# Nanobody design against ribosomal protein uS9

The target is small ribosomal subunit protein uS9.

Target sequence: MKKNNYDYNATGRRKSSSSRVFIKKGNGNISINKKNIDIFFSRKIYCSMITKPLELIKMNNKLDLYITVKGGGTSGQAGAIRHGITRVLIKYDNLFRKDLKKAGFITRDDRKVERKKVGLKKARRSPQFSKR

Starting nanobody, numbered sequentially rather than by an antibody scheme: QLQLVESGGGLVQAGGSLRLSCTASGRAFYMGWFRQGPGKEREFVALISFNTGRTYYADSVKGRFTISRDNAKNTLYLQMNSLKSEDTAVYYCAAALSNIDDIYDLPYWGKGTRVTVSS

Here is the predicted structure of the unmutated complex.
Amino acid sequence: MKKNNYDYNATGRRKSSSSRVFIKKGNGNISINKKNIDIFFSRKIYCSMITKPLELIKMNNKLDLYITVKGGGTSGQAGAIRHGITRVLIKYDNLFRKDLKKAGFITRDDRKVERKKVGLKKARRSPQFSKR
Amino acid sequence: QLQLVESGGGLVQAGGSLRLSCTASGRAFYMGWFRQGPGKEREFVALISFNTGRTYYADSVKGRFTISRDNAKNTLYLQMNSLKSEDTAVYYCAAALSNIDDIYDLPYWGKGTRVTVSS
Repeated sequence: MKKNNYDYNATGRRKSSSSRVFIKKGNGNISINKKNIDIFFSRKIYCSMITKPLELIKMNNKLDLYITVKGGGTSGQAGAIRHGITRVLIKYDNLFRKDLKKAGFITRDDRKVERKKVGLKKARRSPQFSKR
Repeated sequence: QLQLVESGGGLVQAGGSLRLSCTASGRAFYMGWFRQGPGKEREFVALISFNTGRTYYADSVKGRFTISRDNAKNTLYLQMNSLKSEDTAVYYCAAALSNIDDIYDLPYWGKGTRVTVSS
């Protein structure tokens, strides 16, 4: 098993499912609950759903992922994993945020954190932003 | 503390090229270029992640400027081609030591290097 040498991690959630996603530089290996992704999800649509954020930013062959997931059903678990992957990719490099947001992978909480930090430097202080 | 030293600025005719360099005193996570033209506010030009190599450009320079890095030398480059008079500015190297949330608000800055594009 492998949790040593993982540099970044995040959690993900969907319905009653939750995931914990760990990443490191690697060559595209994905483990879910100690099984290969193709063994854990028998339906290819869930494997495709989970890997879309990695493929979008072209990191699908450059990272190894170690994932645990619990609760809910298969669809909720796949969604929780995708959400966790999205969040950990932003921790890995915040330049991924723009593309992940445009594709709809960023949740309201993730967007709220980014919005809260924008615009402090000299630009702006927009009163209509902070006070109403 | 991180120190940044820019070089490569100068006078060039419109249509010409210049290459800017910036050397950091240590390893950065992000490095980028900002510029301030006469009477204008400082504006973003380009950024590169030293972590992934991913780049991001302002629309006004896309296709004409290329940002690149040399991780071994902690050095950032900006290749500026097809220069226009509106590219005249002091160009500043900026950096962050970690993955920060606001990539437009970098904590470390150089003193700048002047680029003048004459017609």

All structures and binding outcomes here are computed, not measured.

## Around the target's D93 loop

What does N51→P/G53→E do in the binder's CDR2 loop? It reduces predicted binding. Binder N51 hydrogen-bonds to the backbone of target Y92, whereas proline, which has no donor, only grazes target Y92 and K25. Binder position 53 has no lasting partner either way, and the pose shifts. Only edits from an improved variant carry forward, so the starting design remains the baseline.

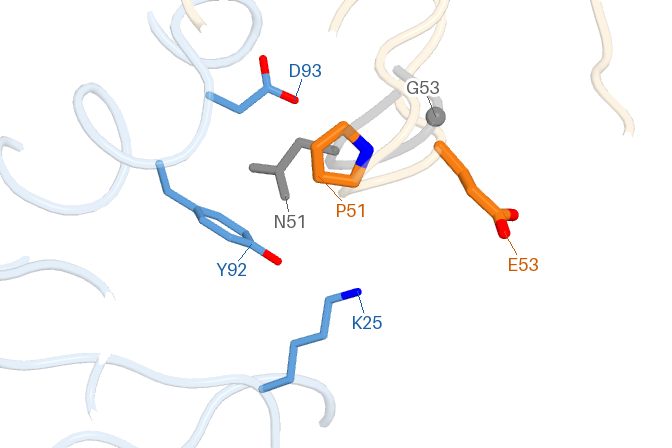
N51→P/G53→E near target K25, Y92 and D93, with old side chains gray, new ones orange and target residues blue. Dashes in these pictures mark polar contacts in a single prediction; the text follows the consensus of the predictions, so the two can differ.

How does Y30→K/Y56→D/I100→P fare? This variant is a poorer predicted binder. In CDR1, K30 forms a salt bridge with target D93 but lacks the tyrosine's packing against target D93 and L95. Binder D56 likewise trades packing for a salt bridge with target K98, while P100 keeps a backbone hydrogen bond to target N94. Charge pairs may not repay the loss of the rings.

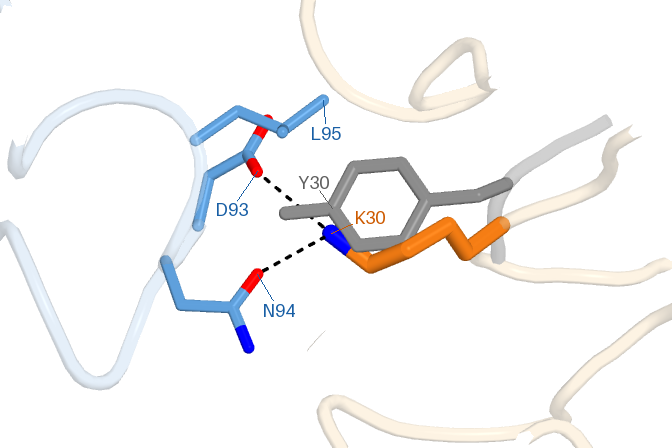
Y30→K beside target D93, N94 and L95.

What follows from T52→Y/D102→S? Predicted binding is greatly reduced, and no reliable pose emerges. In the baseline, binder T52 nestles against target Y92, D93 and F96 and hydrogen-bonds to D93, while binder D102 has no steady partner. Tyrosine may be too large for the threonine's place.

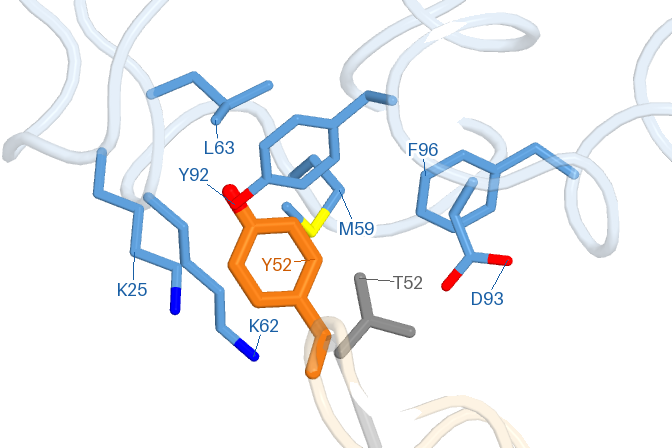
T52→Y, laid onto the baseline pose, among target M59, Y92, D93 and F96.

And T52→Y/R54→W/D101→Q? It is predicted to bind worse, in a different pose. Binder Y52 now lies against target A103, W54 against target K52 and F105, and Q101 against target R14. These replace the three positions' contacts around target D93, again suggesting that tyrosine does not fit the original site.

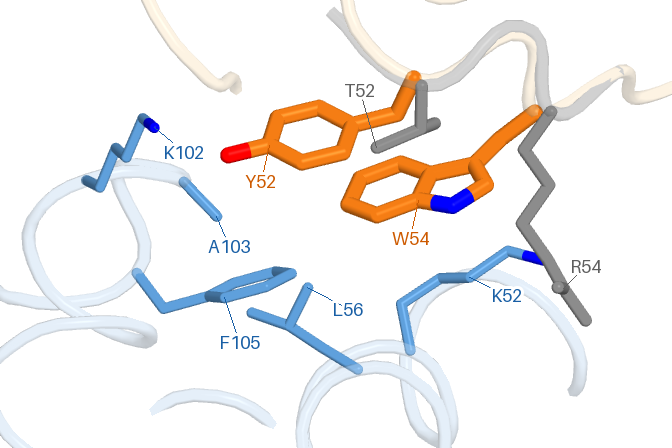
R54→W/T52→Y near target K52, A103 and F105, with the old binder laid onto the new pose.

## The target helix from N94 to K98

What is the effect of F29→I/Y56→D? Predicted binding is reduced. Binder F29 only brushes the target, and isoleucine makes no steady contact. Binder D56 again forms a salt bridge with target K98, in place of tyrosine's hydrogen bond and packing. The pose shifts, and binder N51 and N99 lose backbone partners at target Y92 and I90. Either missing ring could be responsible.

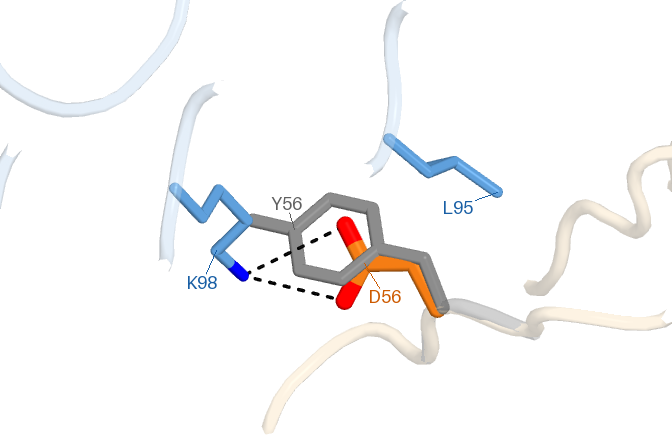
Y56→D near target L95 and K98, with the old binder laid onto the new pose.

How do the leucines of Y30→L/I103→L perform? They make a poorer predicted binder. Binder L30 still touches target L95 but cannot supply tyrosine's hydrogen bonds to target D93 and N94. In CDR3, L103 adds packing against target N94, while binder N99 loses its hold on that residue as the pose shifts. Hydrophobic contact alone may be insufficient at position 30.

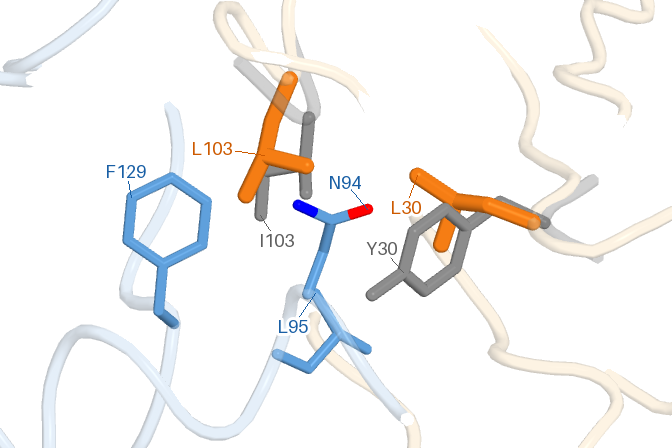
Y30→L/I103→L near target N94 and L95, with the old binder laid onto the new pose.

## The surface around target Y92, D93 and F96

What happens with N51→D/D105→T? The variant is predicted to bind worse. Binder D51 gains a salt bridge to K25 on a target strand and hydrogen-bonds to target Y92. However, binder position 105 loses contact with target K121, and binder R54 loses its bond to the backbone of target I57. The new charge pair may not cover these losses.

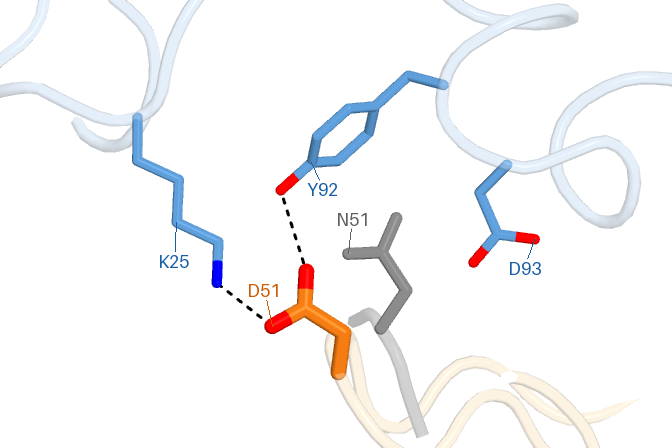
N51→D beside target K25, Y92 and D93.

Where does F29→L/T52→N/D105→R lead? It leads to reduced predicted binding. Binder N52 keeps the hydrogen bond to target D93 and reaches target M59, but leaves target F96. Neither binder L29 nor R105 finds a lasting partner. The pose shifts and binder S49 loses its bond to D93, perhaps because the longer asparagine disturbs the fit.

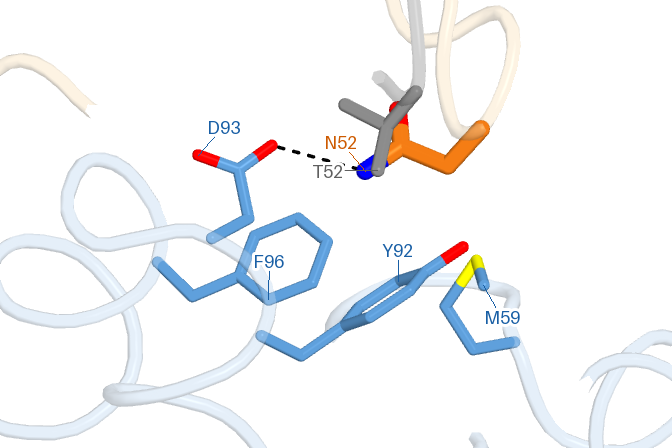
T52→N among target M59, Y92, D93 and F96.

What comes of N51→L/T52→S/I103→V? This is a better predicted binder and becomes the baseline. Binder L51 hydrogen-bonds to target Y92 through its backbone and rests against target D93. The smaller S52 keeps a hydroxyl for bonding to D93 and fits against target M59 and F96. Binder V103 only skims target L95, but binder Y56 and I100 meet it in the shifted pose. Less bulk at position 52 may allow better seating, though no edit is tested alone.

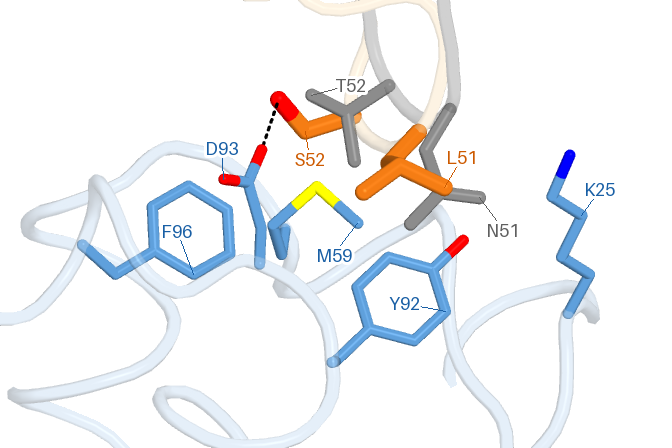
T52→S/N51→L near target M59, Y92, D93 and F96.

How does Y30→E/I100→T compare? It is predicted to bind far worse, with no dependable pose. In the baseline, binder Y30 and I100 both cover target L95, and Y30 hydrogen-bonds to target D93. Glutamate would probably repel that aspartate, and both edits remove hydrophobic surface.

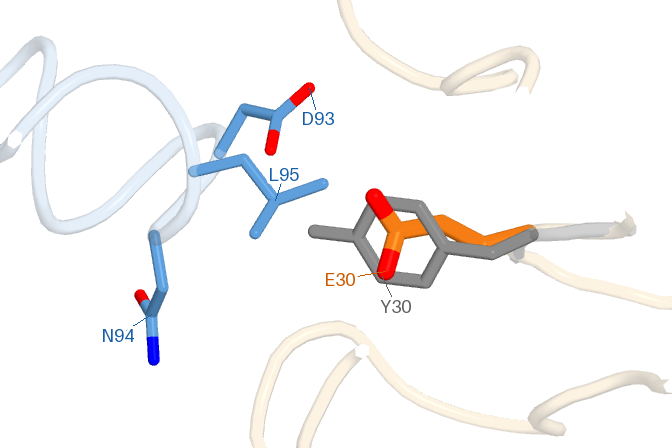
Y30→E, laid onto the baseline pose, beside target D93, N94 and L95.

What does S52→W/Y104→D change? Predicted binding is sharply reduced, and the binder cannot be placed with confidence. Binder Y104 has no steady target contact to lose. Tryptophan at position 52 removes the hydroxyl that bonds to target D93 and probably crowds the space beside target M59.

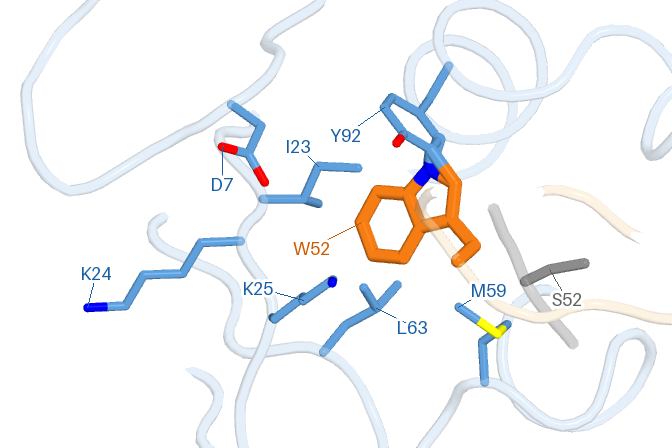
S52→W near target K25, M59, L63 and Y92.

What about S49→G/S52→T? The result is a much poorer predicted binder with an uncertain pose. Both binder serines hydrogen-bond to target D93 in the baseline. Glycine removes a hydroxyl and may loosen CDR2. Since the starting design accommodates T52, S49→G is the likelier cause, although threonine may suit the shifted baseline less well.

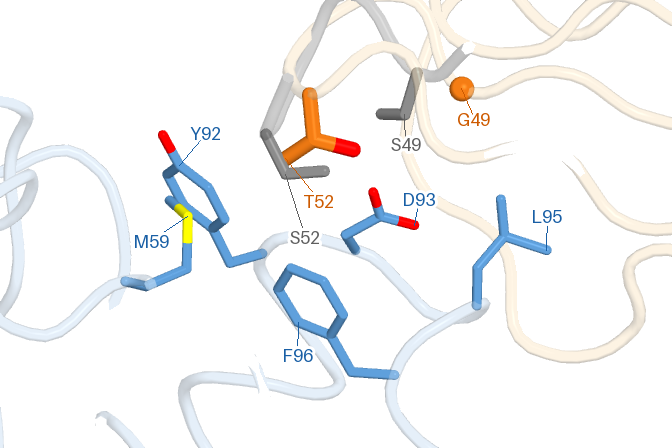
S52→T/S49→G near target Y92, D93 and F96.

## Along target residues K91 to K98

How does R54→A/N99→Q turn out? Predicted binding is improved, and both edits enter the baseline. Binder A54 stays against target F96 while giving up arginine's packing with target I57 and salt bridge with target D99. In CDR3, the longer Q99 bonds to the backbone of target K91, Y92 and N94, just as asparagine does. Elsewhere, binder S52 gains packing with target Y92, and binder D102 pairs with target K98. The benefit may lie in these adjustments and cannot be assigned to either edit.

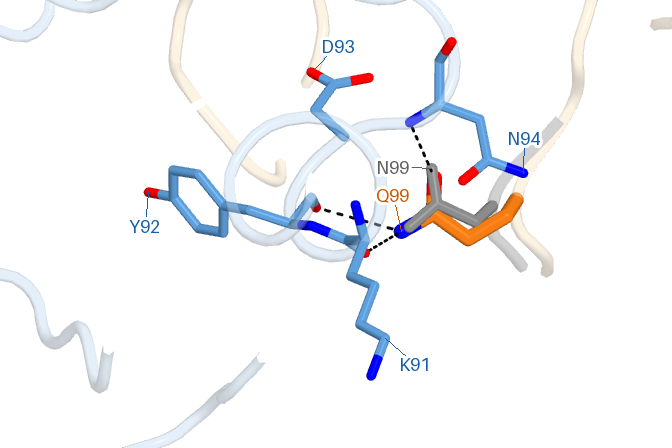
N99→Q beside target K91, Y92, D93 and N94.

What results from S49→K/D101→Q/D102→E? This variant is predicted to bind much worse and has no trustworthy pose. Lysine could in principle pair with target D93, but is probably too long for the place of binder S49. The CDR3 edits may also disturb D101's hydrogen bond to target N94 and D102's salt bridge to target K98.

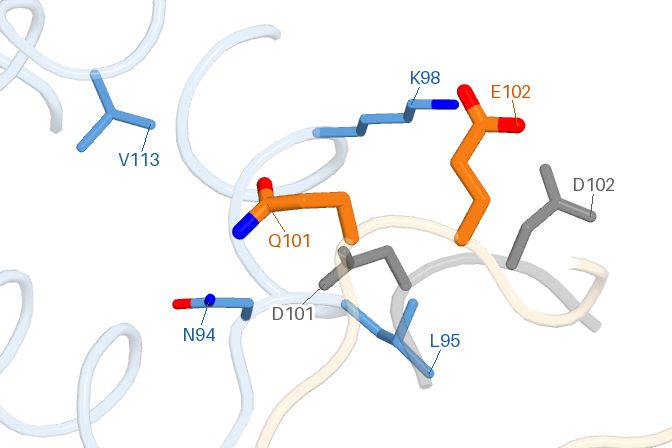
D101→Q/D102→E near target N94, L95 and K98.

Does Y30→H/I100→N make a difference? Yes, it is a far poorer predicted binder. Binder H30 keeps a hydrogen bond to target D93, and N100 bonds through its backbone to target N94, but neither retains packing with target L95. Binder Y56 also leaves L95 as the pose shifts. Although binder L47 moves in, the result suggests that covering this leucine matters.

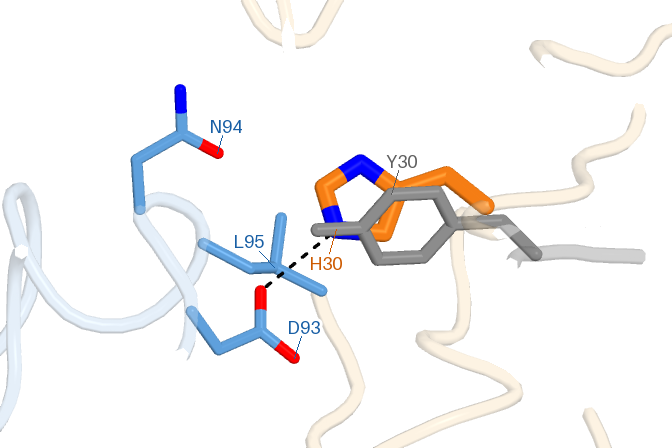
Y30→H beside target D93, N94 and L95.

How does the design respond to L47→N/A54→S/D102→T? Predicted binding is greatly reduced, leaving no convincing pose. In the baseline, binder L47 lightly touches target L95 and A54 rests against target F96, so polar replacements may suit this hydrophobic patch poorly. Threonine at binder position 102 also cannot form the salt bridge with target K98.

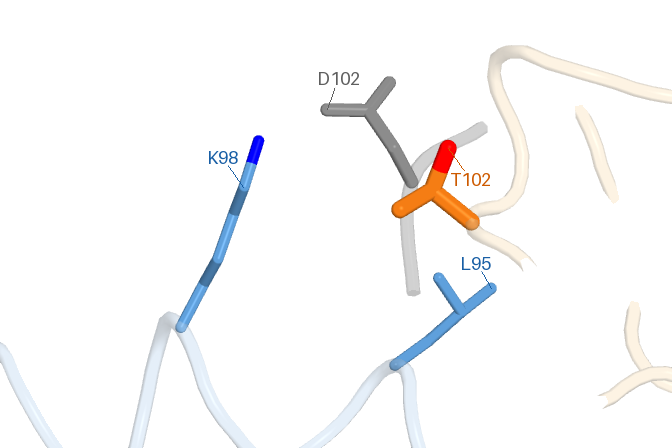
D102→T, laid onto the baseline pose, near target L95 and K98.

## The binder's CDR3 and its flanks

What does L97→T/Y104→N do? It is predicted to bind better and becomes the baseline. Neither binder position steadily contacts the target, before or after becoming smaller and more polar. Binder L51 regains packing with target D93, and V103 settles against target L95. An effect on loop shape is possible, but the edited residues' contacts do not explain the result.

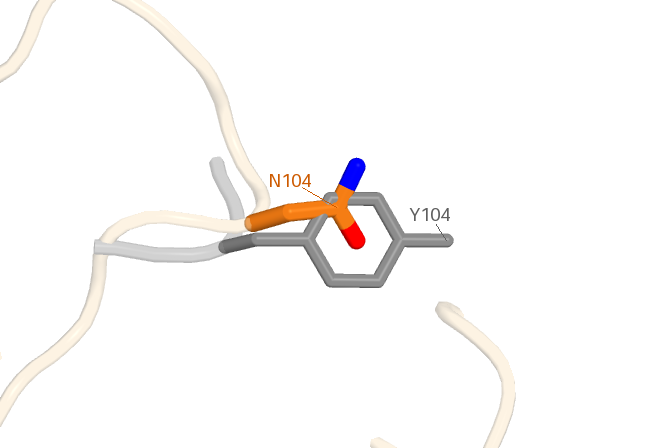
Y104→N, with no target residue close enough to be drawn.

What happens on reverting two positions with T97→L/Q99→N? Predicted binding is reduced, so the baseline stands. Binder position 97 still has no steady partner, and N99 makes the same contacts as Q99 with target K91, Y92 and N94. The contacts offer no explanation, and the two edits cannot be separated.

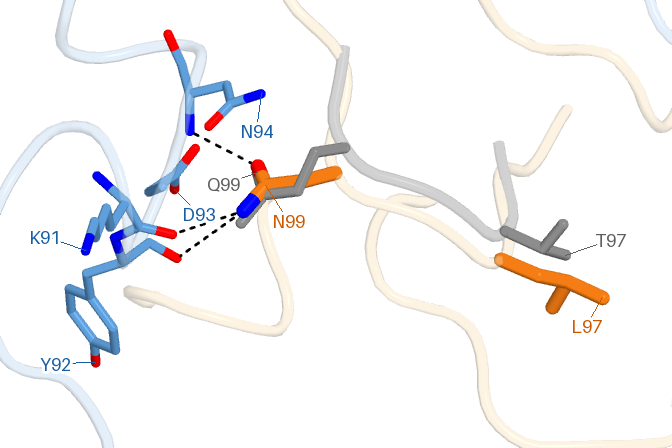
Q99→N/T97→L with target K91, Y92, D93 and N94.

## The whole interface

The best design carries N51→L/T52→S/R54→A/L97→T/N99→Q/I103→V/Y104→N. It is predicted to bind far better than the starting nanobody, and its interface is modelled with confidence.

Final sequence: QLQLVESGGGLVQAGGSLRLSCTASGRAFYMGWFRQGPGKEREFVALISFLSGATYYADSVKGRFTISRDNAKNTLYLQMNSLKSEDTAVYYCAAATSQIDDVNDLPYWGKGTRVTVSS

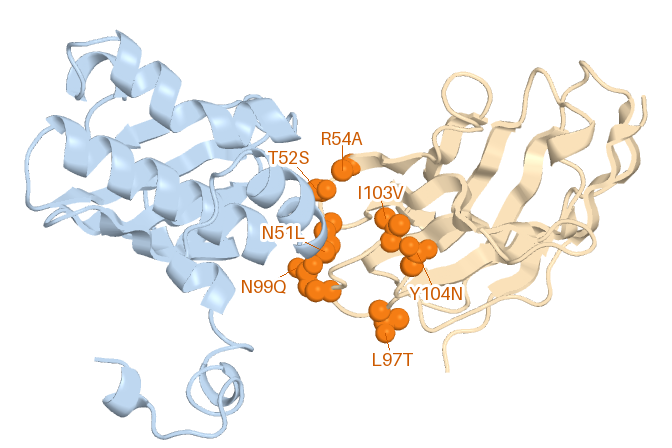
The final complex, with the target pale blue, the binder pale orange and side chains that differ from the start as orange spheres.

The predictions favor a binder that surrounds target D93 with neutral hydroxyl groups, here from Y30, S49 and S52. Tyrosine seems suited to position 30 because it also covers target L95, while positions 49 and 52 appear to need small side chains. Next to this polar center, the favored design offers hydrophobic surface: binder Y56, I100 and V103 against target L95, A54 against target F96, and L51 against target D93. In CDR3, the amide of Q99 engages the backbone of target K91, Y92 and N94, and the acidic D101 bonds to target N94 and pairs with target R97.

Because the edits come in groups, these preferences are inferences. The predictions argue against bulky rings at binder position 52, against glycine or lysine at 49, against replacing Y30, and against polar substitutions facing target L95 and F96. They also disfavor giving up close packing and established hydrogen bonds for the sake of a new salt bridge.